The target is a bacterial YgiT-type zinc finger protein: MTCFECGGEIIRKTTSFIMYDTDHKPVLFEDVEAGECTQCGEKYLDGHTVEKIEKILEGGASGSTREIKVPVISLAA

The starting binder is an antibody Fv: VH: EVQLVESGGGLVQPGGSLRLSCAASGFVFSQYEMNWVRQAPGKGLEWVGFIRDKAKGETTEYSTSVKGRFTISRDNSKNTLYLQMNSLRAEDTAVYYCARSLQGEASFFWGQGTLVTVSS VL: DIQMTQSPSSLSASVGDRVTITCRASSSSSWLHWYQQKPGKAPKLLIYDVSTLKSGVPSRFSGSGSGTDYTLTISSLQPEDFATYYCQQMYLGTATFGQGTKLEIK

Predicted starting complex, target first:
Amino acid sequence: MTCFECGGEIIRKTTSFIMYDTDHKPVLFEDVEAGECTQCGEKYLDGHTVEKIEKILEGGASGSTREIKVPVISLAA
Amino acid sequence: EVQLVESGGGLVQPGGSLRLSCAASGFVFSQYEMNWVRQAPGKGLEWVGFIRDKAKGETTEYSTSVKGRFTISRDNSKNTLYLQMNSLRAEDTAVYYCARSLQGEASFFWGQGTLVTVSS
Amino acid sequence: DIQMTQSPSSLSASVGDRVTITCRASSSSSWLHWYQQKPGKAPKLLIYDVSTLKSGVPSRFSGSGSGTDYTLTISSLQPEDFATYYCQQMYLGTATFGQGTKLEIK
């Protein structure tokens, strides 16, 4: 499989990333199967994965949730 | 509900300029790639170009037919995609669609289109 | 640049027929998608990545192919399937559509 951006080789791997739902709340997606270009590092999601992610972001909380605490540090002085 | 509404189409003379807008709602606009696709009357679809999401630096790519004449931009604070068209030619006459995509995946969500006519 | 050639350019068929539309690309890429467009409407995605059916699309649609040659098949044509069909390939930062195949009722 050939990278859309640079023409390099794509390998399959598991990744994680954050997207924001329509309420602008962060959602961490873990254990996402994706392609990654070995040359430029671009990530490629399967269409069915994108469909699932979009459904979650547009209207669904996952039924089984794990939450993490993230410190908030203001640099305003 | 996800919506894309194009505007700014109309009649313009060859060599003229026109700016199209696409108002987006129902999703976090800055997270998505945005595309322009055109369709000349009675003809097929032609990809015009796209602008990447915020995390990828909003860089652009264009088809060879418009490169150097058209500029795609976005204003994430207004949830709006733009197409600036300069040096217009008769062959640029088309319905122009905006379309949303993610990560180069072909799940385009399409607007309804706006007609641009380039004629004397 | 990528060049995409569909065949046939138009096709007449009857309800219940098996229909095959082909797409030939100038480059080998699995980033190949199929769209359906009805008059006055925006295109609708049917199949992405050669063979993956979009959620909600009837199972009578299927895609296949490799290298530079790809096909869209409708196994038993329905009245709502009369439309124009486009393939699309994405390669090296660009996208290209085929010229389209118009499927008409016989």

The site spans the target's N-terminal loops around Phe4 and Glu5, strand residues including Phe17, Met19 and Glu42, a loop at Leu45, and a helix carrying Glu51, Glu54 and Glu58. Binder residues are labelled VH or VL and numbered sequentially along each chain; residues without a chain label belong to the target.

All structures and binding changes here are computed by a model, and none is measured. Each design is built on, and compared with, the best so far: the incumbent.

## Design 1: VH 56 and 106

With VH Lys56 to Arg and VH Ala106 to Pro, the variant is predicted to bind more strongly than the starting design. VH Arg56, in CDR-H2, keeps the lysine's salt bridge to Glu42, though not its packing. Neither side chain at VH 106 makes steady contact, and VL Trp31 loses Ile10. These contacts don't explain the gain, but both mutations carry forward.

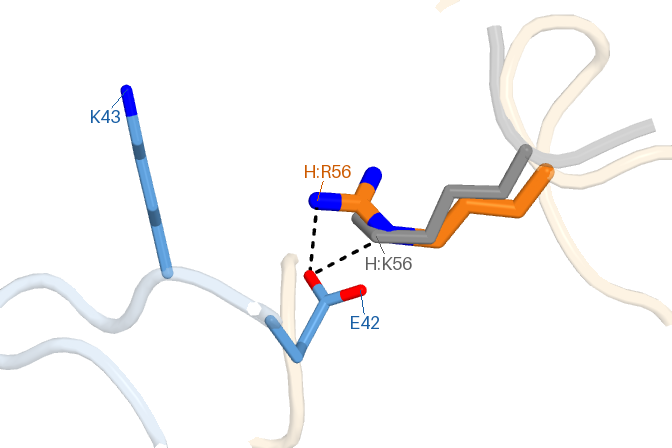
VH Lys56 to Arg near Glu42 and Lys43, with the old side chain gray, the new one orange and target residues blue. Each close-up shows one of several predicted models, with close polar atoms joined by dashes; the description keeps to bonds found in a majority of the models.

## Design 2: VL 91

If VL Tyr91 to His is tested, it should come out about level with the incumbent, by prediction. This CDR-L3 tyrosine only grazes Phe4, and histidine grazes Thr2 and Phe4, so little seems to be at stake. The incumbent stays.

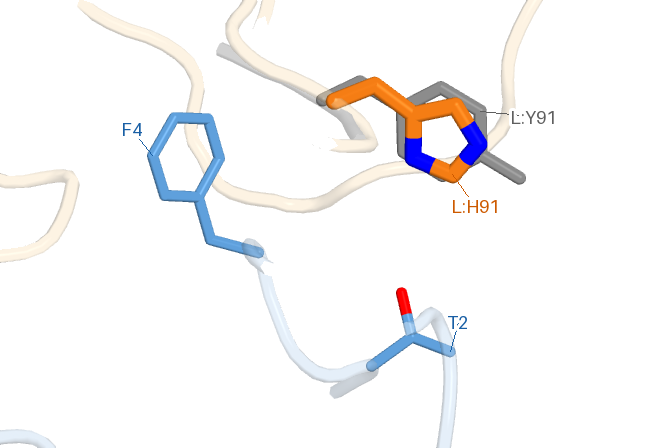
VL Tyr91 to His beside Thr2 and Phe4.

## Design 3: VH 104 and VL 48

Swap in VH Gly104 to Asp and VL Tyr48 to Asn, and the predicted binder ends up far weaker. The model finds no reliable pose. Previously, VH Gly104 brushed Phe4, while the framework's VL Tyr48 lay against Gly47, His48 and Glu51, hydrogen bonding to the last. Added negative charge may suit this acidic site poorly, but the two mutations can't be separated here.

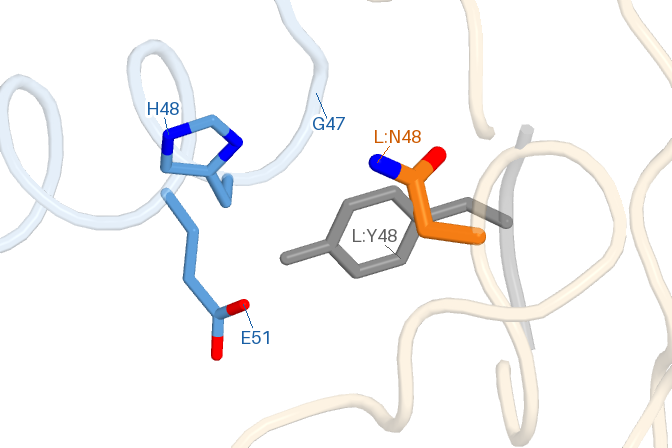
VL Tyr48 to Asn near Gly47, His48 and Glu51, with the variant laid onto the earlier pose.

## Design 4: VH 52 and VL 55

If VH Arg52 to Tyr and VL Ser55 to Asn are introduced, the computed verdict is weaker binding. Again the pose is uncertain. Tyrosine cannot replace the salt bridge from VH Arg52 to Glu5, a plausible cost, though VL Ser55's hydrogen bonds to Glu51 and Lys55 may matter too.

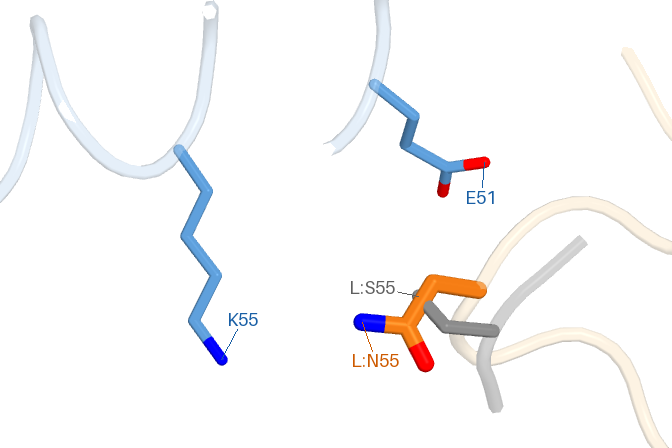
VL Ser55 to Asn near Glu51 and Lys55.

## Design 5: VH 100 and VL 92

The variant with VH Arg100 to Thr and VL Leu92 to Phe is predicted to bind far less strongly than the incumbent. No convincing pose emerges. VH Arg100, in CDR-H3, had bridged Glu54 and Glu58, which a short, neutral threonine cannot do. VL Leu92 had rested against Cys6 and shared a backbone hydrogen bond with Phe4. Either change could contribute.

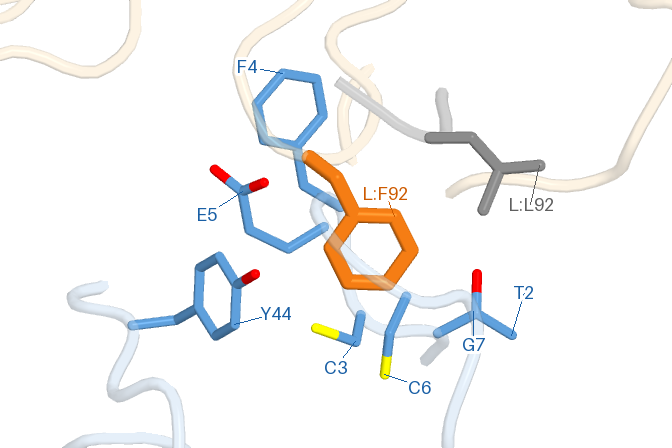
VL Leu92 to Phe near Thr2 through Gly7 and Tyr44, with the variant laid onto the earlier pose.

## Design 6: VH 105 and VL 28

Test VH Glu105 to Asn with VL Ser28 to Thr, and the pair is expected to come out ahead. VH Glu105 touched Gly47 and Val50 and hydrogen bonded to the Gly47 backbone; asparagine bonds to the Leu45 backbone instead. VH Leu102 loses Met19, and VL 28 has no steady contact either way. Shedding a negative charge near an acidic surface may help, although neither mutation is isolated. This becomes the incumbent.

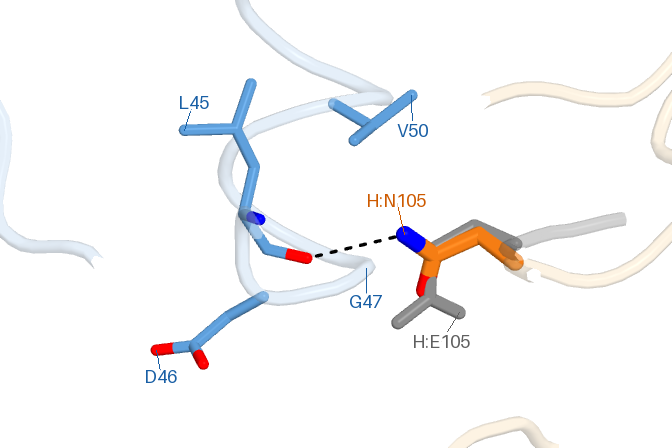
VH Glu105 to Asn near Leu45, Asp46, Gly47 and Val50.

## Design 7: VL 30 and 54

Swap in VL Ser30 to Ala and VL Lys54 to Gln, and the modelled binder ends up weaker. The alanine sits more closely against Met1, and glutamine, like lysine, only skims Glu51. Neighbouring VL Ser55 loses its hydrogen bond to Lys55. That loss, or the missing positive charge near Glu51, may account for the decline.

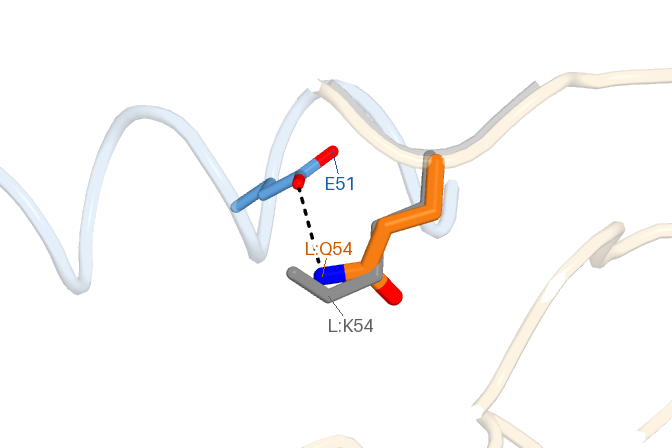
VL Lys54 to Gln beside Glu51.

## Design 8: VH 100 and VL 92

With VH Arg100 to His and VL Leu92 to Tyr, the predicted verdict is impaired binding. VL Tyr92 preserves the leucine's contacts with Phe4 and Cys6. VH His100, however, offers only a hydrogen bond to Glu54 in place of salt bridges to Glu54 and Glu58, and VH Val28 loses His24. Together with design 5, this suggests the helix favors a long, positive side chain at VH 100.

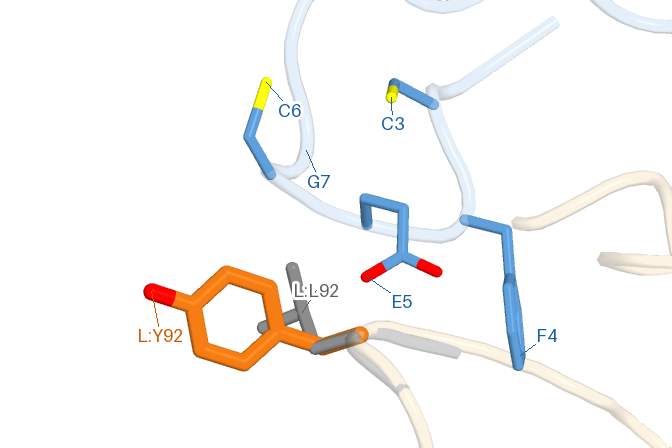
VL Leu92 to Tyr alongside Cys3 through Gly7.

## Design 9: VH 31 and 32

For VH Gln31 to Ile plus VH Tyr32 to Glu, both in CDR-H1, computed binding is far weaker than the incumbent's. VH Gln31 lay against Met19 and Tyr20 and hydrogen bonded to the Tyr20 backbone; isoleucine merely brushes Met19 and Leu57. VH Tyr32 rested on Glu54, where the new glutamate brings like charges together. Both changes look unfavorable, and contacts with His24, His48 and Glu51 are lost elsewhere.

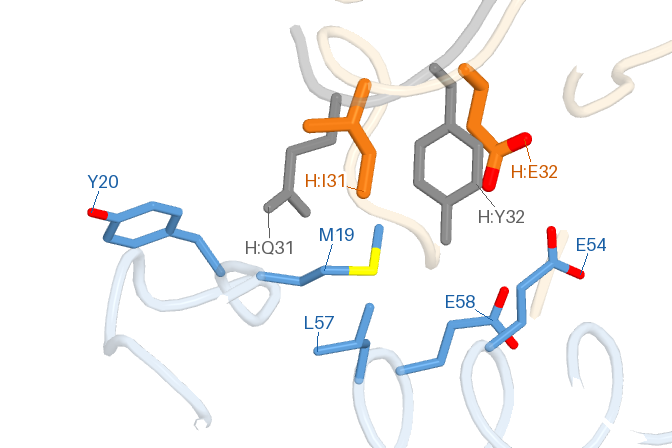
VH Gln31 to Ile and VH Tyr32 to Glu near Met19, Tyr20, Glu54, Leu57 and Glu58.

## Design 10: VH 104

If VH Gly104 to Tyr is tested, it is predicted to come out far ahead. Where glycine hardly reached Phe4, tyrosine nestles against Phe17, Met19, Lys43 and Leu45, and its backbone hydrogen bonds to that of Leu45. Elsewhere, VH Tyr32 gains a hydrogen bond to Glu54, VH Gln103 meets Glu5, and VH Val28 shifts to Asp21. This mutation alone produces the gain, though whether through ring or backbone is unresolved here. It carries forward.

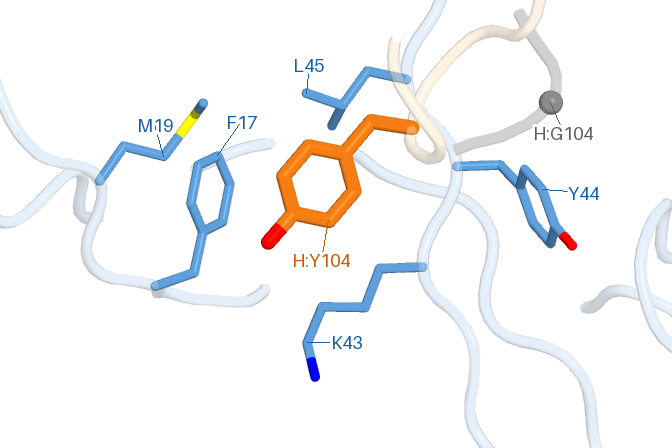
VH Gly104 to Tyr near Phe17, Met19, Lys43, Tyr44 and Leu45, with the old binder laid onto the new pose.

## Design 11: VH 56

Swap in VH Arg56 to Pro and the predicted binder ends up far weaker. The Glu42 salt bridge disappears with nothing to replace it, and contacts with Glu5, Asp21 and Glu54 also fall away. The lost charge is a likely cause, though proline could also distort CDR-H2.

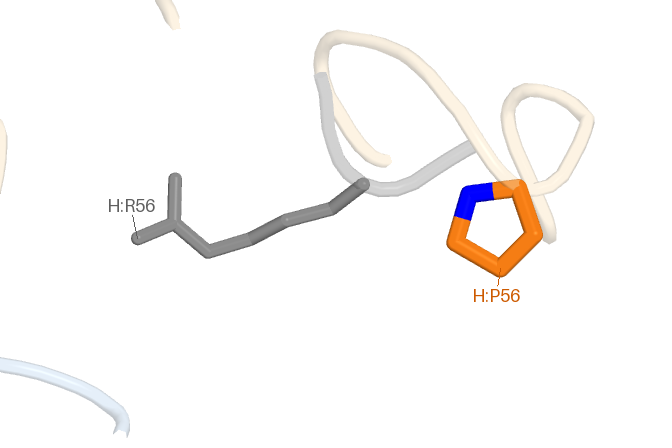
VH Arg56 to Pro, with the old binder laid onto the new pose and no target residue close enough to draw.

## Design 12: VH 104 and VL 48

If VH Tyr104 to Phe and VL Tyr48 to Asn are introduced, the computed verdict is little change. Phenylalanine keeps the packing and the Leu45 backbone bond, so the hydroxyl seems dispensable. VL Asn48 gives up Glu51 and only grazes Gly47, while VL Lys54 moves against Glu51. Tolerance of asparagine here casts suspicion on the aspartate in design 3, although the background differs. The incumbent stays.

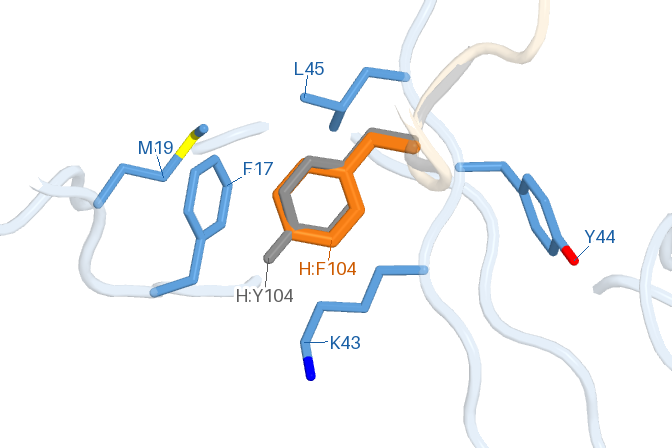
VH Tyr104 to Phe near Phe17, Met19, Lys43, Tyr44 and Leu45.

## Design 13: VL 53 and 91

The variant with VL Leu53 to Ser and VL Tyr91 to Arg is predicted to bind about as strongly as the incumbent. VL 53 hydrogen bonds to His48 through its backbone, which serine does equally well. VL 91 stays peripheral, with arginine just brushing Phe4. Neither side chain appears important, and the pair is not kept.

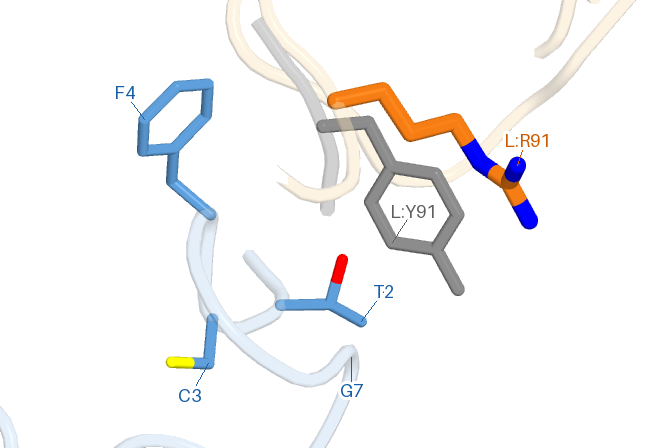
VL Tyr91 to Arg near Thr2, Cys3, Phe4 and Gly7.

## Design 14: VH 50 and 56

Test VH Phe50 to Met with VH Arg56 to Val, and the model puts the pair far behind. Methionine loses the aromatic contact with Phe4, and valine loses the Glu42 salt bridge. This echoes design 11 without a proline, supporting a role for positive charge at VH 56, though VH 50 may share the blame.

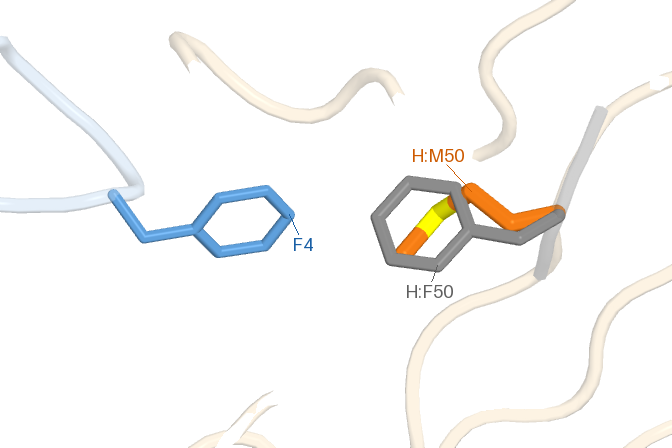
VH Phe50 to Met near Phe4.

## Design 15: VH 56 and 104

Swap in VH Arg56 to Lys and VH Tyr104 to Gly, restoring both starting residues, and the modelled binder ends up far weaker. Lysine still pairs with Glu42, but glycine loses both the packing and the Leu45 backbone bond. Since this undoes design 10, VH 104 is the likelier cause.

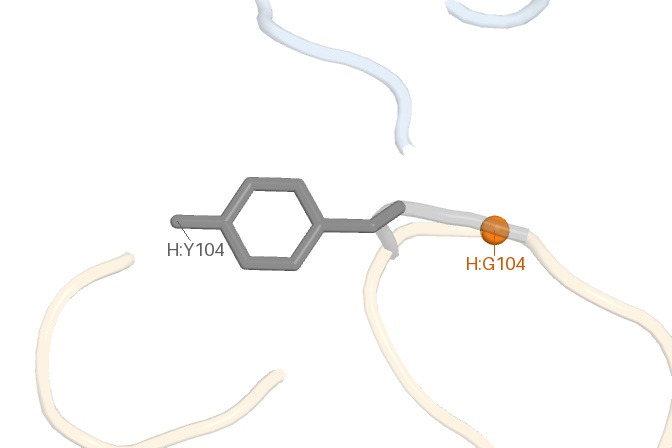
VH Tyr104 to Gly, with the old binder laid onto the new pose and no target residue close enough to draw.

## Design 16: VH 26 and VL 30

With VH Gly26 to Gln and VL Ser30 to Thr, the predicted verdict is essentially no change. VH 26 stays at the rim, skimming Thr22 and Glu58. VL Thr30 keeps Met1 but loses serine's hydrogen bond to the Thr2 backbone, while VH Leu102 regains Met19. These small shifts leave the incumbent in place.

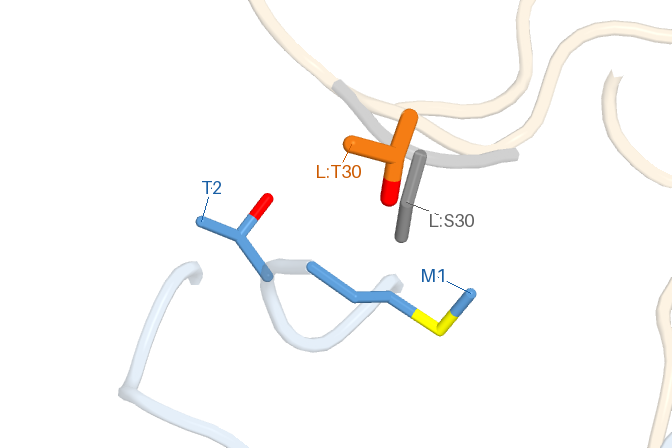
VL Ser30 to Thr beside Met1 and Thr2.

## Design 17: VH 104

The VH Tyr104 to Ser variant is predicted to bind about as strongly as the incumbent. Serine gives up Phe17, Met19 and Lys43 but keeps the Leu45 contact and backbone hydrogen bond, while VH Asn105 picks up Val50. So the ring appears optional. Tyrosine, phenylalanine and serine share that backbone bond, which flexible glycine fails to make, suggesting that loop shape matters more than bulk. The incumbent stays.

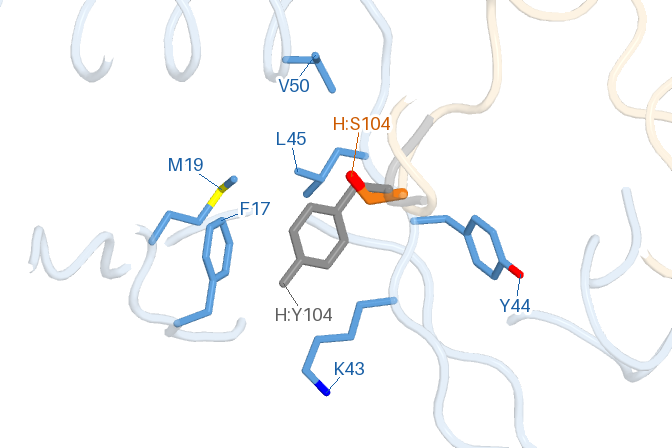
VH Tyr104 to Ser near Phe17, Met19, Lys43, Tyr44, Leu45 and Val50.

## Design 18: VH 27 and 32

If VH Phe27 to Asn and VH Tyr32 to Asn are tested, the prediction places them behind the incumbent. VH 27 is marginal to the interface before and after, near Thr22. VH Asn32 loses the tyrosine's packing and hydrogen bond at Glu54, and VH Gln103 lets go of Glu5 and Glu42. Losing Glu54 is a plausible cause, though removing the phenylalanine could also unsettle CDR-H1.

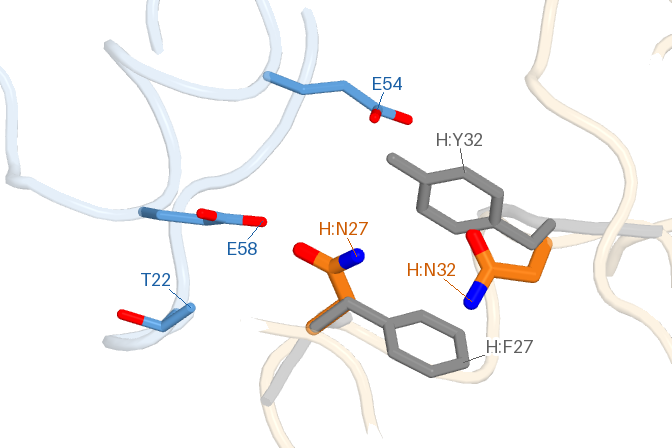
VH Phe27 to Asn and VH Tyr32 to Asn near Thr22, Glu54 and Glu58.

## What this target wants

The best overall is design 10, predicted to bind far more strongly than the start, in a confidently modelled pose. It carries VH Arg56, VH Tyr104, VH Asn105, VH Pro106 and VL Thr28.

Its sequence is: VH: EVQLVESGGGLVQPGGSLRLSCAASGFVFSQYEMNWVRQAPGKGLEWVGFIRDKARGETTEYSTSVKGRFTISRDNSKNTLYLQMNSLRAEDTAVYYCARSLQYNPSFFWGQGTLVTVSS VL: DIQMTQSPSSLSASVGDRVTITCRASSTSSWLHWYQQKPGKAPKLLIYDVSTLKSGVPSRFSGSGSGTDYTLTISSLQPEDFATYYCQQMYLGTATFGQGTKLEIK

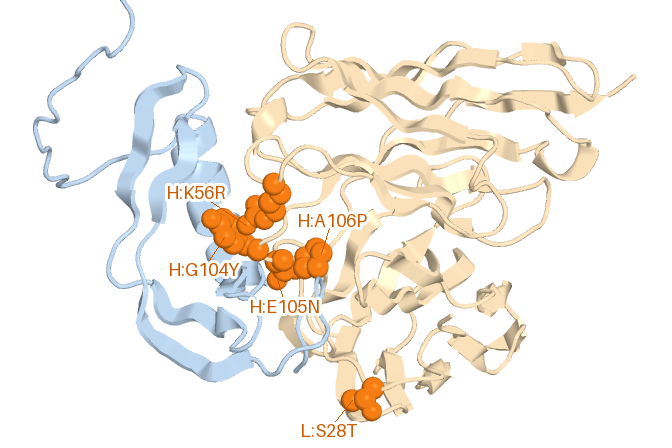
The final complex, with the target pale blue, the binder pale orange and side chains that differ from the start as orange spheres.

The predictions favor long, positive side chains facing the target's glutamates: VH Arg56 at Glu42, VH Arg100 at Glu54 and Glu58, and probably VH Arg52 at Glu5. They also favor a CDR-H3 that hydrogen bonds to the Leu45 backbone, with tyrosine, phenylalanine or serine at VH 104 and a neutral asparagine beside it.

With less certainty, because they changed only in pairs, the model prefers VH Phe50 against Phe4, VH Gln31 bonding to the Tyr20 backbone and VH Tyr32 against Glu54. VL 53, VL 91 and VH 26 look tolerant. What the predictions disfavor is glycine at VH 104, removing the salt bridges, and adding acidic side chains to face this already acidic surface.